The binder covered a mostly helical surface of bacterial 50S ribosomal protein L7/L12, where hydrophobic side chains lie among acidic ones, bordered by loops and a stretch of strand.

Target sequence: MSTVDLIINHITNQTMTYKMLREFTPFSLSEIKYRIEKNEPVMSVNDLKLDELKKIREVINRLNNLGTKVIVKDVTGEITLEVLNNMIASYEGIAEDTEEIDELMFSDED

Starting binder sequence: QSLREQILQALREGASPDATDAELNAVAERIIAIAAASPDPEMKRKAELAKAVLKRFQRKGLDPDSAVRMVIAILL

Folding the sequences together gives this model.
Amino acid sequence: MSTVDLIINHITNQTMTYKMLREFTPFSLSEIKYRIEKNEPVMSVNDLKLDELKKIREVINRLNNLGTKVIVKDVTGEITLEVLNNMIASYEGIAEDTEEIDELMFSDED
Amino acid sequence: QSLREQILQALREGASPDATDAELNAVAERIIAIAAASPDPEMKRKAELAKAVLKRFQRKGLDPDSAVRMVIAILL
Repeated sequence: MSTVDLIINHITNQTMTYKMLREFTPFSLSEIKYRIEKNEPVMSVNDLKLDELKKIREVINRLNNLGTKVIVKDVTGEITLEVLNNMIASYEGIAEDTEEIDELMFSDED
Repeated sequence: QSLREQILQALREGASPDATDAELNAVAERIIAIAAASPDPEMKRKAELAKAVLKRFQRKGLDPDSAVRMVIAILL
């Protein structure tokens, strides 16, 4: 399973950043601190799941608004928010009419 | 070489930052062909689905880079 991963490069507004990450992830404060320190993902989503891609995009936007610097990665390496936006828009564009694509994008898959 | 490694190598070779739309479509097709050659019936089914997805991207004029990414996500 391929994922889109969110990594914190430089934390700013620590209190608000931690609060926001606690709202969107199941991680404790100490787990979040560990992941930031080790450059491990603080959030990972299935890159076929449109709603999950939209959620991680929302988190990225909120972190950017706090001034926290992030790195976004997929199986190809580091990607930009523009690439993520293009993925979401394209996936929306093909999500019509096709049961198999809808199953991939909206079902639980391993 | 594993199937995953073959697919990722084909991606790296063909999907340069300067790749044209035609080159990106060719990369997606090559990756699907690698998957279709697998003896694993589930991988063959995923290759058929990825092929259908790629054709839909092409028909709708959607971004070929995003098509490659969705093909990879289906297969891996």

All structures and binding changes described here came from computational prediction, not from measurement.

The 76-residue minibinder, which served as the first lead, docked mainly through its third and fourth helices. The third lay along the target from Ser90 to Leu104, while the fourth reached target Leu48, Asp74 and Met87. Every change below was made to the binder.

Round 1 tried R45G/R56Q, which gave a far poorer predicted binder. Binder Arg56 had packed against target Ile94 and hydrogen-bonded to Thr98; glutamine bonded to Asp97 instead and lay against Ser90, Gly93 and Ile94. The binder shifted, losing contacts that included its Ser66 bond to the target's Asn86 backbone. Position 45 had no stable contact either way, but glycine may have loosened its helix.

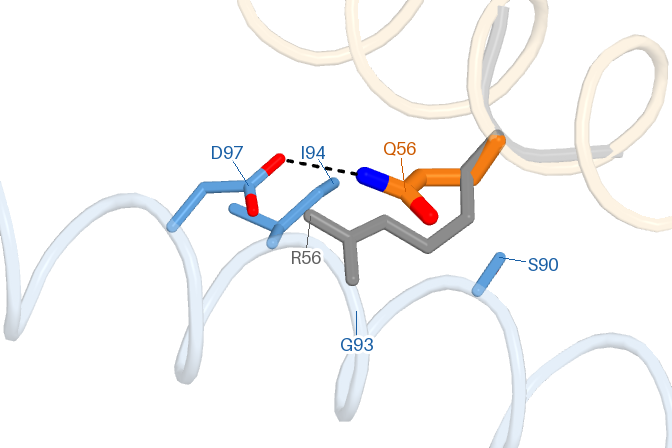
R56Q near target Ser90, Gly93, Ile94 and Asp97, with the old binder laid onto the new pose, the old side chain gray, the new one orange and target residues blue. Throughout, dashed lines are the polar contacts of just the one model drawn; the description keeps to bonds found in a majority of the models.

F57I/L76V, in round 2, underperformed in silico. The ring of binder Phe57 had covered target Ser90 and Ile94, whereas the smaller isoleucine only grazed Ile94. At the binder's tail, Val76 lacked the backbone hydrogen bond that Leu76 had made with target Met1. Either loss could have mattered.

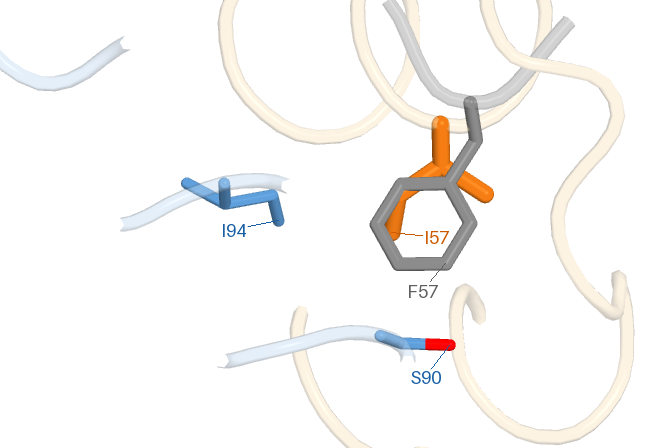
F57I beside target Ser90 and Ile94.

In round 3, F57A/D63G/A73G was predicted to be strongly deleterious. No reliable docking emerged, leaving only the old contacts to reason from. The changes removed the Phe57 ring and the Ala73 methyl that rested on target Leu48, probably thinning the packing in two places. Binder Asp63 had hardly reached the target.

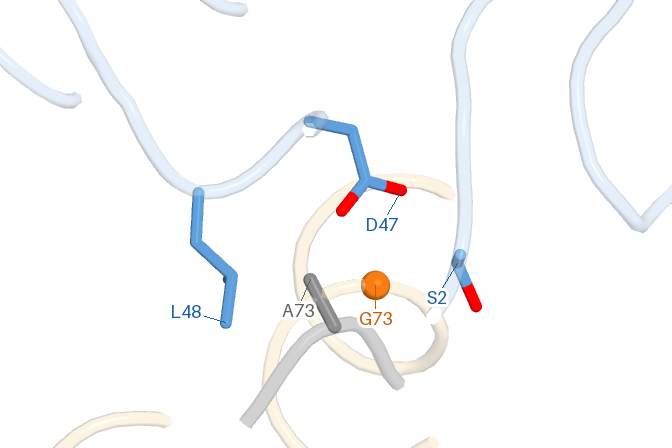
A73G with target Ser2, Asp47 and Leu48.

Round 4, M43I/A67G/M70P, also underperformed badly in silico. Its placement was uncertain. Of the three binder residues, only Met70 had steadily engaged the target, nestling among Leu48, Tyr91, Ile94 and Met105. Proline lacks both that reach and a backbone NH, so it likely disrupted the fourth helix as well as the packing.

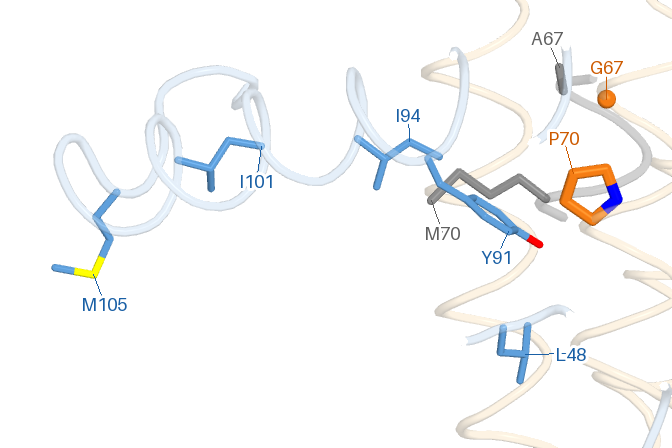
M70P and A67G with target Leu48, Tyr91, Ile94, Ile101 and Met105.

L11A/A52R/I72L made a better predicted binder in round 5. Binder Ile72 had only brushed target Ser2 and Val75, but leucine, which branches farther from the backbone, settled against Val75, as did binder Leu8. Ala11 gave up the contact with target Thr76, and Arg52 found no steady partner. Elsewhere, binder Arg56 gained a salt bridge to target Glu100, and binder Ser66 a hydrogen bond to Ser90. No single change could be credited, and all three passed into the current lead.

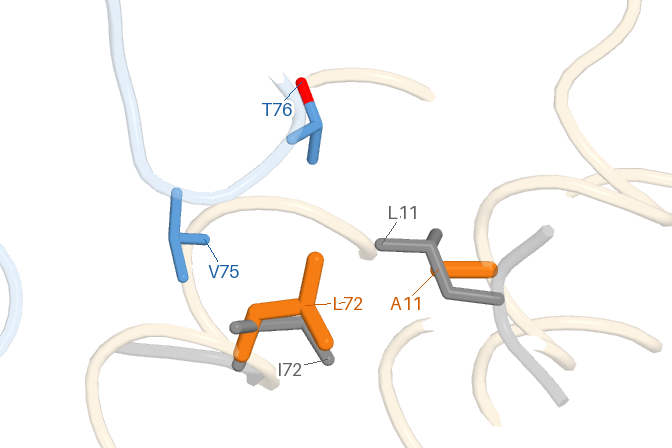
I72L and L11A near target Val75 and Thr76.

Round 6 brought R56Y/R69H, a much poorer predicted binder. The complex could not be modelled with confidence. Binder Arg69 had formed a salt bridge with target Asp74, hydrogen-bonded to Thr76 and leaned on Val83 and Met87. Histidine, shorter and mostly uncharged, probably could not do all this, while tyrosine at 56 removed the charge facing target Glu100.

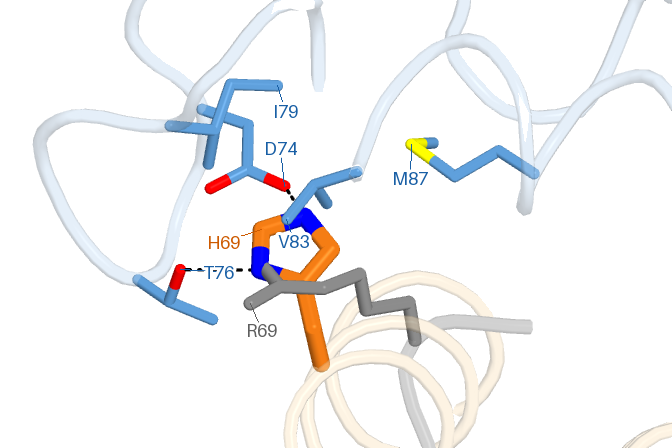
R69H among target Asp74, Thr76, Val83 and Met87.

R69V/L72M was predicted to be highly deleterious in round 7. No dependable binding mode was found. Valine offers neither charge nor side-chain hydrogen bonds to target Asp74 and Thr76, a plausible cause, although methionine may also have disturbed binder position 72's fit against target Val75.

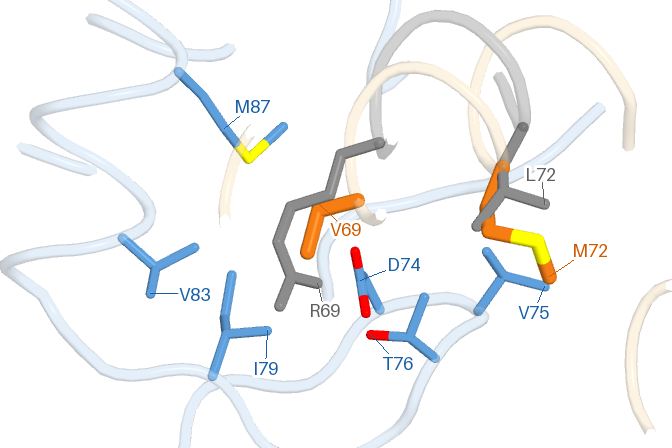
R69V and L72M with target Asp74, Val75, Thr76 and Met87.

In round 8, K44Q/M70R outperformed the current lead in silico. Like methionine, binder Arg70 lay against target Leu48 and Tyr91. It left Ile94 but added hydrogen bonds to the Asp47 and Leu48 backbones and to Thr98, plus one from its own backbone to Tyr91. Arginine's greasy stem and polar tip seemed to suit this mixed pocket. Binder Arg52 and Arg56 also gained salt bridges to target Glu100 and Asp97, respectively, although the Ser66 bond to target Ser90 disappeared. Position 44 stayed off the interface, and both changes were kept.

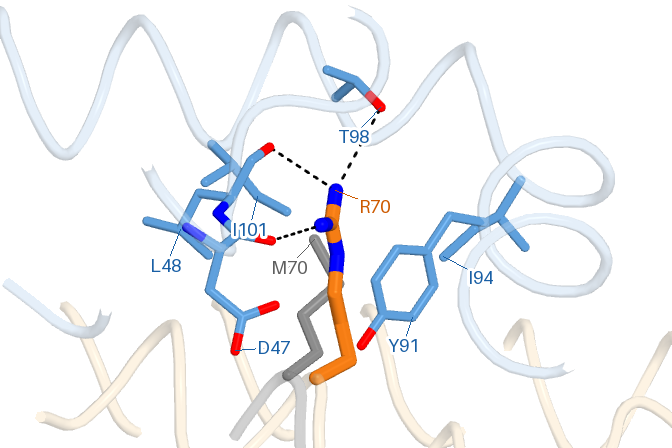
M70R among target Asp47, Leu48, Tyr91, Ile94 and Thr98.

With S66I/R69W, round 9 produced a far poorer predicted binder. Its docking was unresolved. Binder Ser66 had been hydrogen-bonding to the backbone of target Asn86 and Met87, which an isoleucine side chain cannot do, and tryptophan put a bulky neutral ring where arginine had paired with target Asp74.

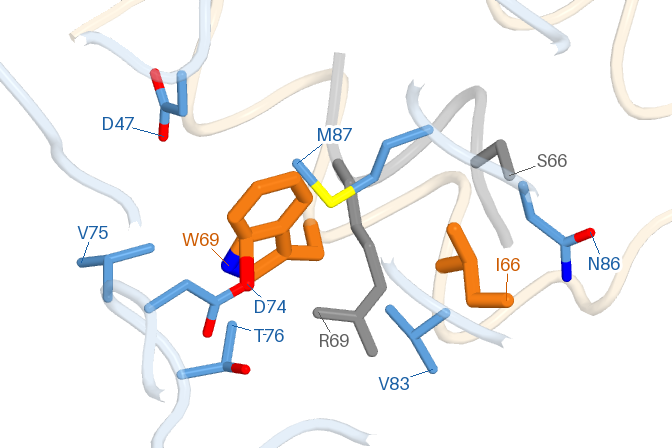
R69W and S66I near target Asp74, Thr76, Asn86 and Met87.

Round 10's L49I/R52D/V53A fell far short of the current lead in silico. There was no trustworthy complex to inspect. Aspartate at 52 replaced a salt-bridge partner of target Glu100 with a like charge, inviting repulsion. Isoleucine may also have upset binder Leu49's packing on target Glu100, Ile101 and Leu104, whereas binder Val53 had little contact to lose.

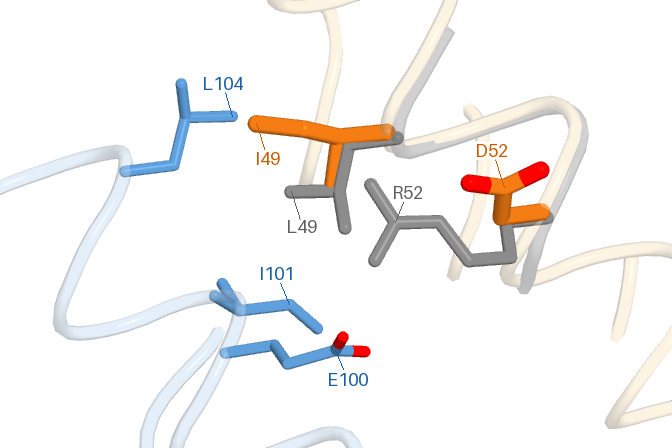
L49I and R52D, overlaid on the earlier pose, with target Glu100, Ile101 and Leu104.

L49R/K60F followed in round 11 and was predicted to be severely deleterious. The binder found no convincing position. Arginine brought a charge to the site facing the target's hydrophobic Ile101 and Leu104, and phenylalanine removed the amine through which binder Lys60 had bonded to the target's Gly93 backbone.

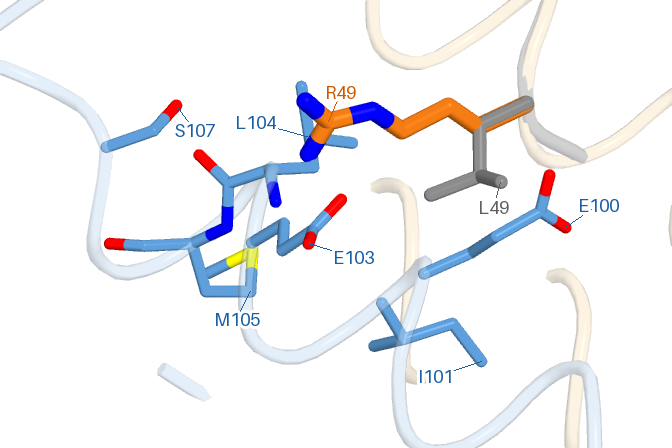
L49R, overlaid on the earlier pose, near target Glu100, Ile101, Leu104 and Met105.

A much poorer predicted binder came from S66R/R70N/I74M in round 12. Its orientation remained in doubt. Arginine was perhaps too large for serine's place against the target backbone, and asparagine too short to span the pocket from target Leu48 to Thr98. Binder Ile74, which had packed on target Ile101, was altered too.

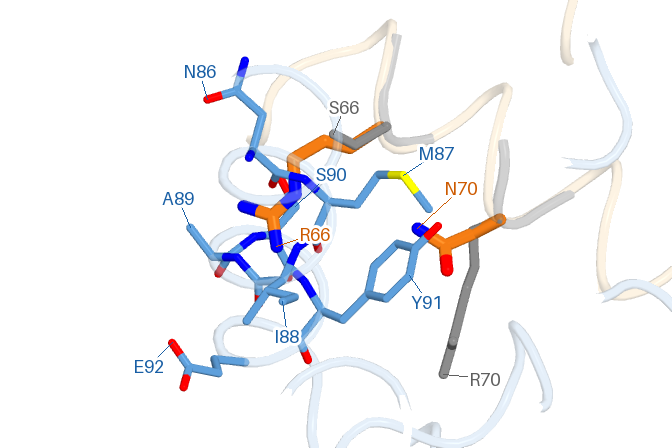
R70N and S66R, overlaid on the earlier pose, with target Asn86, Met87, Ser90 and Tyr91.

Round 13 tested K60Y/L72T/L76Q, which underperformed heavily in silico. Again, no reliable complex formed in the model. Tyrosine replaced the lysine that reached target Gly93, and threonine offered target Val75 less hydrophobic surface. The bond from binder position 76 to target Met1 used only backbone atoms, so glutamine's effect was harder to infer.

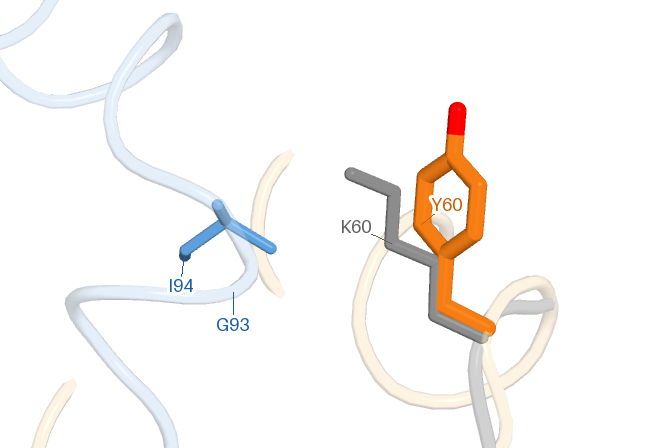
K60Y, overlaid on the earlier pose, beside target Gly93 and Ile94.

Conservative as it looked, D63E/R70K in round 14 was predicted to be strongly deleterious. The docking became uncertain. Lysine keeps the charge but lacks arginine's broad, flat array of hydrogen-bond donors, so charge alone may not satisfy this pocket. Binder Asp63 had merely skimmed target Asn86 and Ser90, though its replacement could not be cleared of blame.

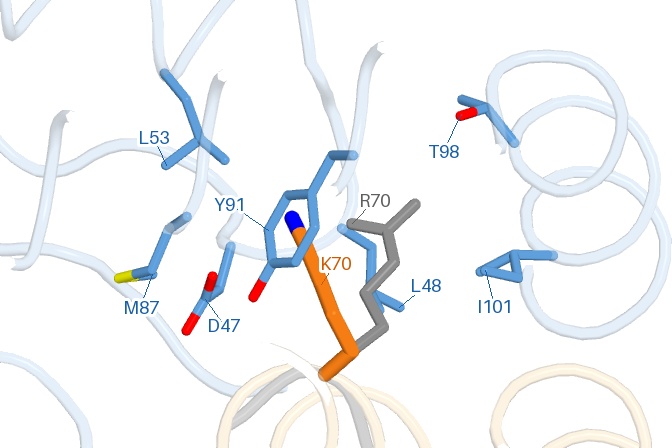
R70K, overlaid on the earlier pose, among target Asp47, Leu48, Tyr91 and Thr98.

D63N/S66T, in round 15, was likewise a far poorer predicted binder. It could not be placed confidently. Threonine retains a hydroxyl, but its extra methyl may have crowded target Asn86 and Met87. Alternatively, binder Asp63 may have helped to shape its own loop; the old contacts did not settle the matter.

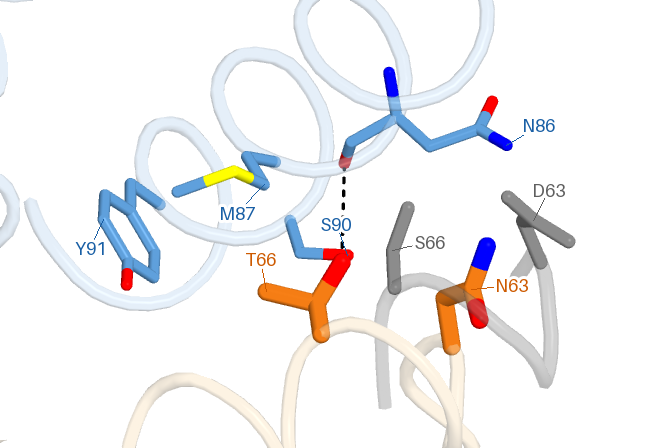
S66T and D63N near target Asn86, Met87 and Ser90.

Round 16 combined E48R/L62F/R70M and underperformed by a wide margin in silico. Methionine, back at binder position 70, packed on target Tyr91 and Ile94 but made none of arginine's hydrogen bonds, and binder Ser66 lost its bond to target Asn86. Binder Phe62 touched target Gly93 and Ile94, where leucine had touched Ser90 and Gly93, and binder position 48 had no steady contact. The missing bonds supported, without proving, the value of Arg70.

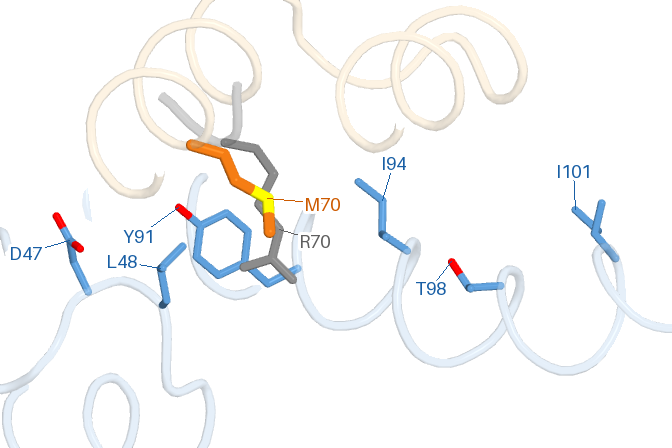
R70M with target Asp47, Leu48, Tyr91, Ile94 and Thr98.

For R45L/R56H/S66A in round 17, the predicted effect was sharply deleterious. No credible docking was obtained. Histidine was unlikely to sustain binder Arg56's salt bridges to target Asp97 and Glu100, and alanine deleted the Ser66 hydroxyl. Binder Arg45, by then resting on target Leu104, was also lost.

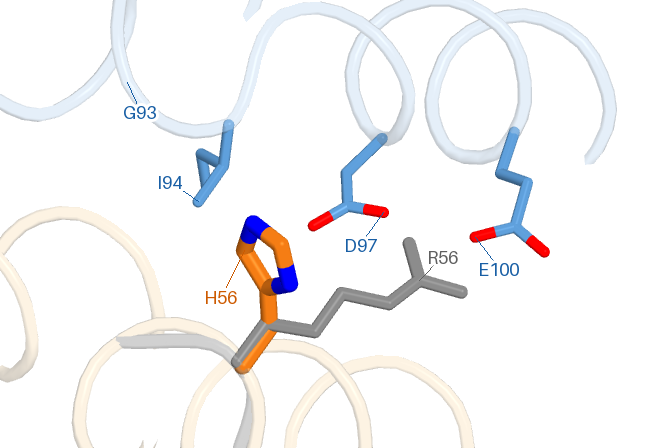
R56H, overlaid on the earlier pose, near target Ile94, Asp97 and Glu100.

Round 18 introduced A11H/A67G, giving a better predicted binder. Histidine reached from the binder's first helix to pack on target Thr76, with which alanine had made no steady contact. Position 67 was off the interface before and after, so the restored packing was the more visible explanation, though neither change was tested alone. Both were retained.

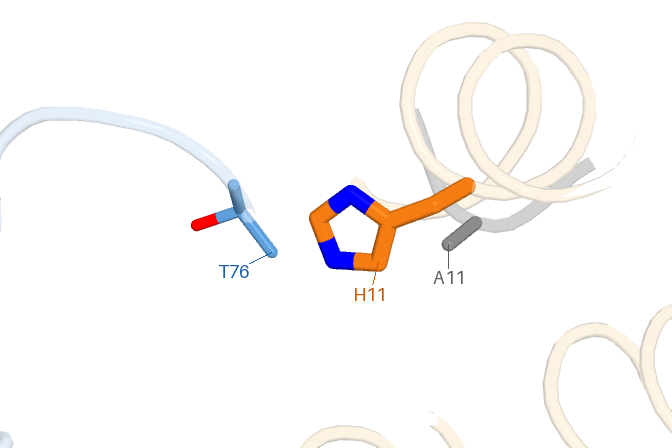
A11H beside target Thr76.

That design was the best overall. It carried L11H/K44Q/A52R/A67G/M70R/I72L relative to the start and was a far better predicted binder, with a confidently modelled interface.

Final binder sequence: QSLREQILQAHREGASPDATDAELNAVAERIIAIAAASPDPEMQRKAELAKRVLKRFQRKGLDPDSGVRRVLAILL

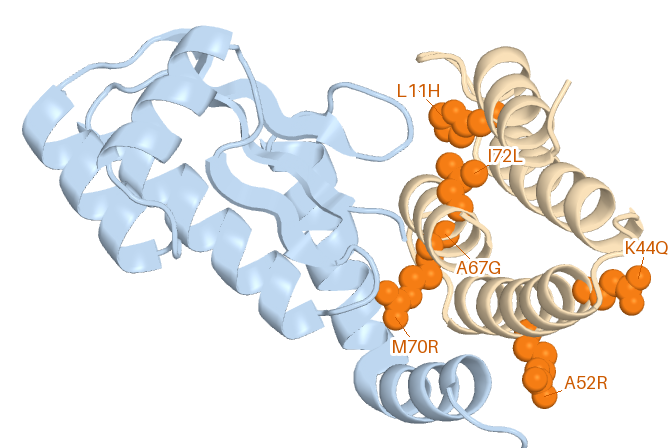
The whole final complex, with the target pale blue, the binder pale orange and side chains that differ from the start as orange spheres.

On this target, the predictions favored long side chains that both pack and hydrogen-bond: binder Arg69 at target Asp74 and Thr76, Arg70 at Leu48 and Tyr91, and Arg56 and Lys60 along the acidic stretch of Glu96, Asp97 and Glu100. They favored a small hydroxyl, binder Ser66, against the target backbone at Asn86 and Met87. Packing came from binder Leu49 on target Ile101, Leu104 and Met105, Phe57 on Ser90, Tyr91 and Ile94, and Leu72 on Val75, with binder His11 covering target Thr76.

The predictions disfavored variants that replaced those interface arginines, even with lysine, altered Ser66, shrank Phe57, put proline in the fourth helix or set an acid opposite target Glu100. Because changes always came in groups, these preferences remained inferences about individual positions.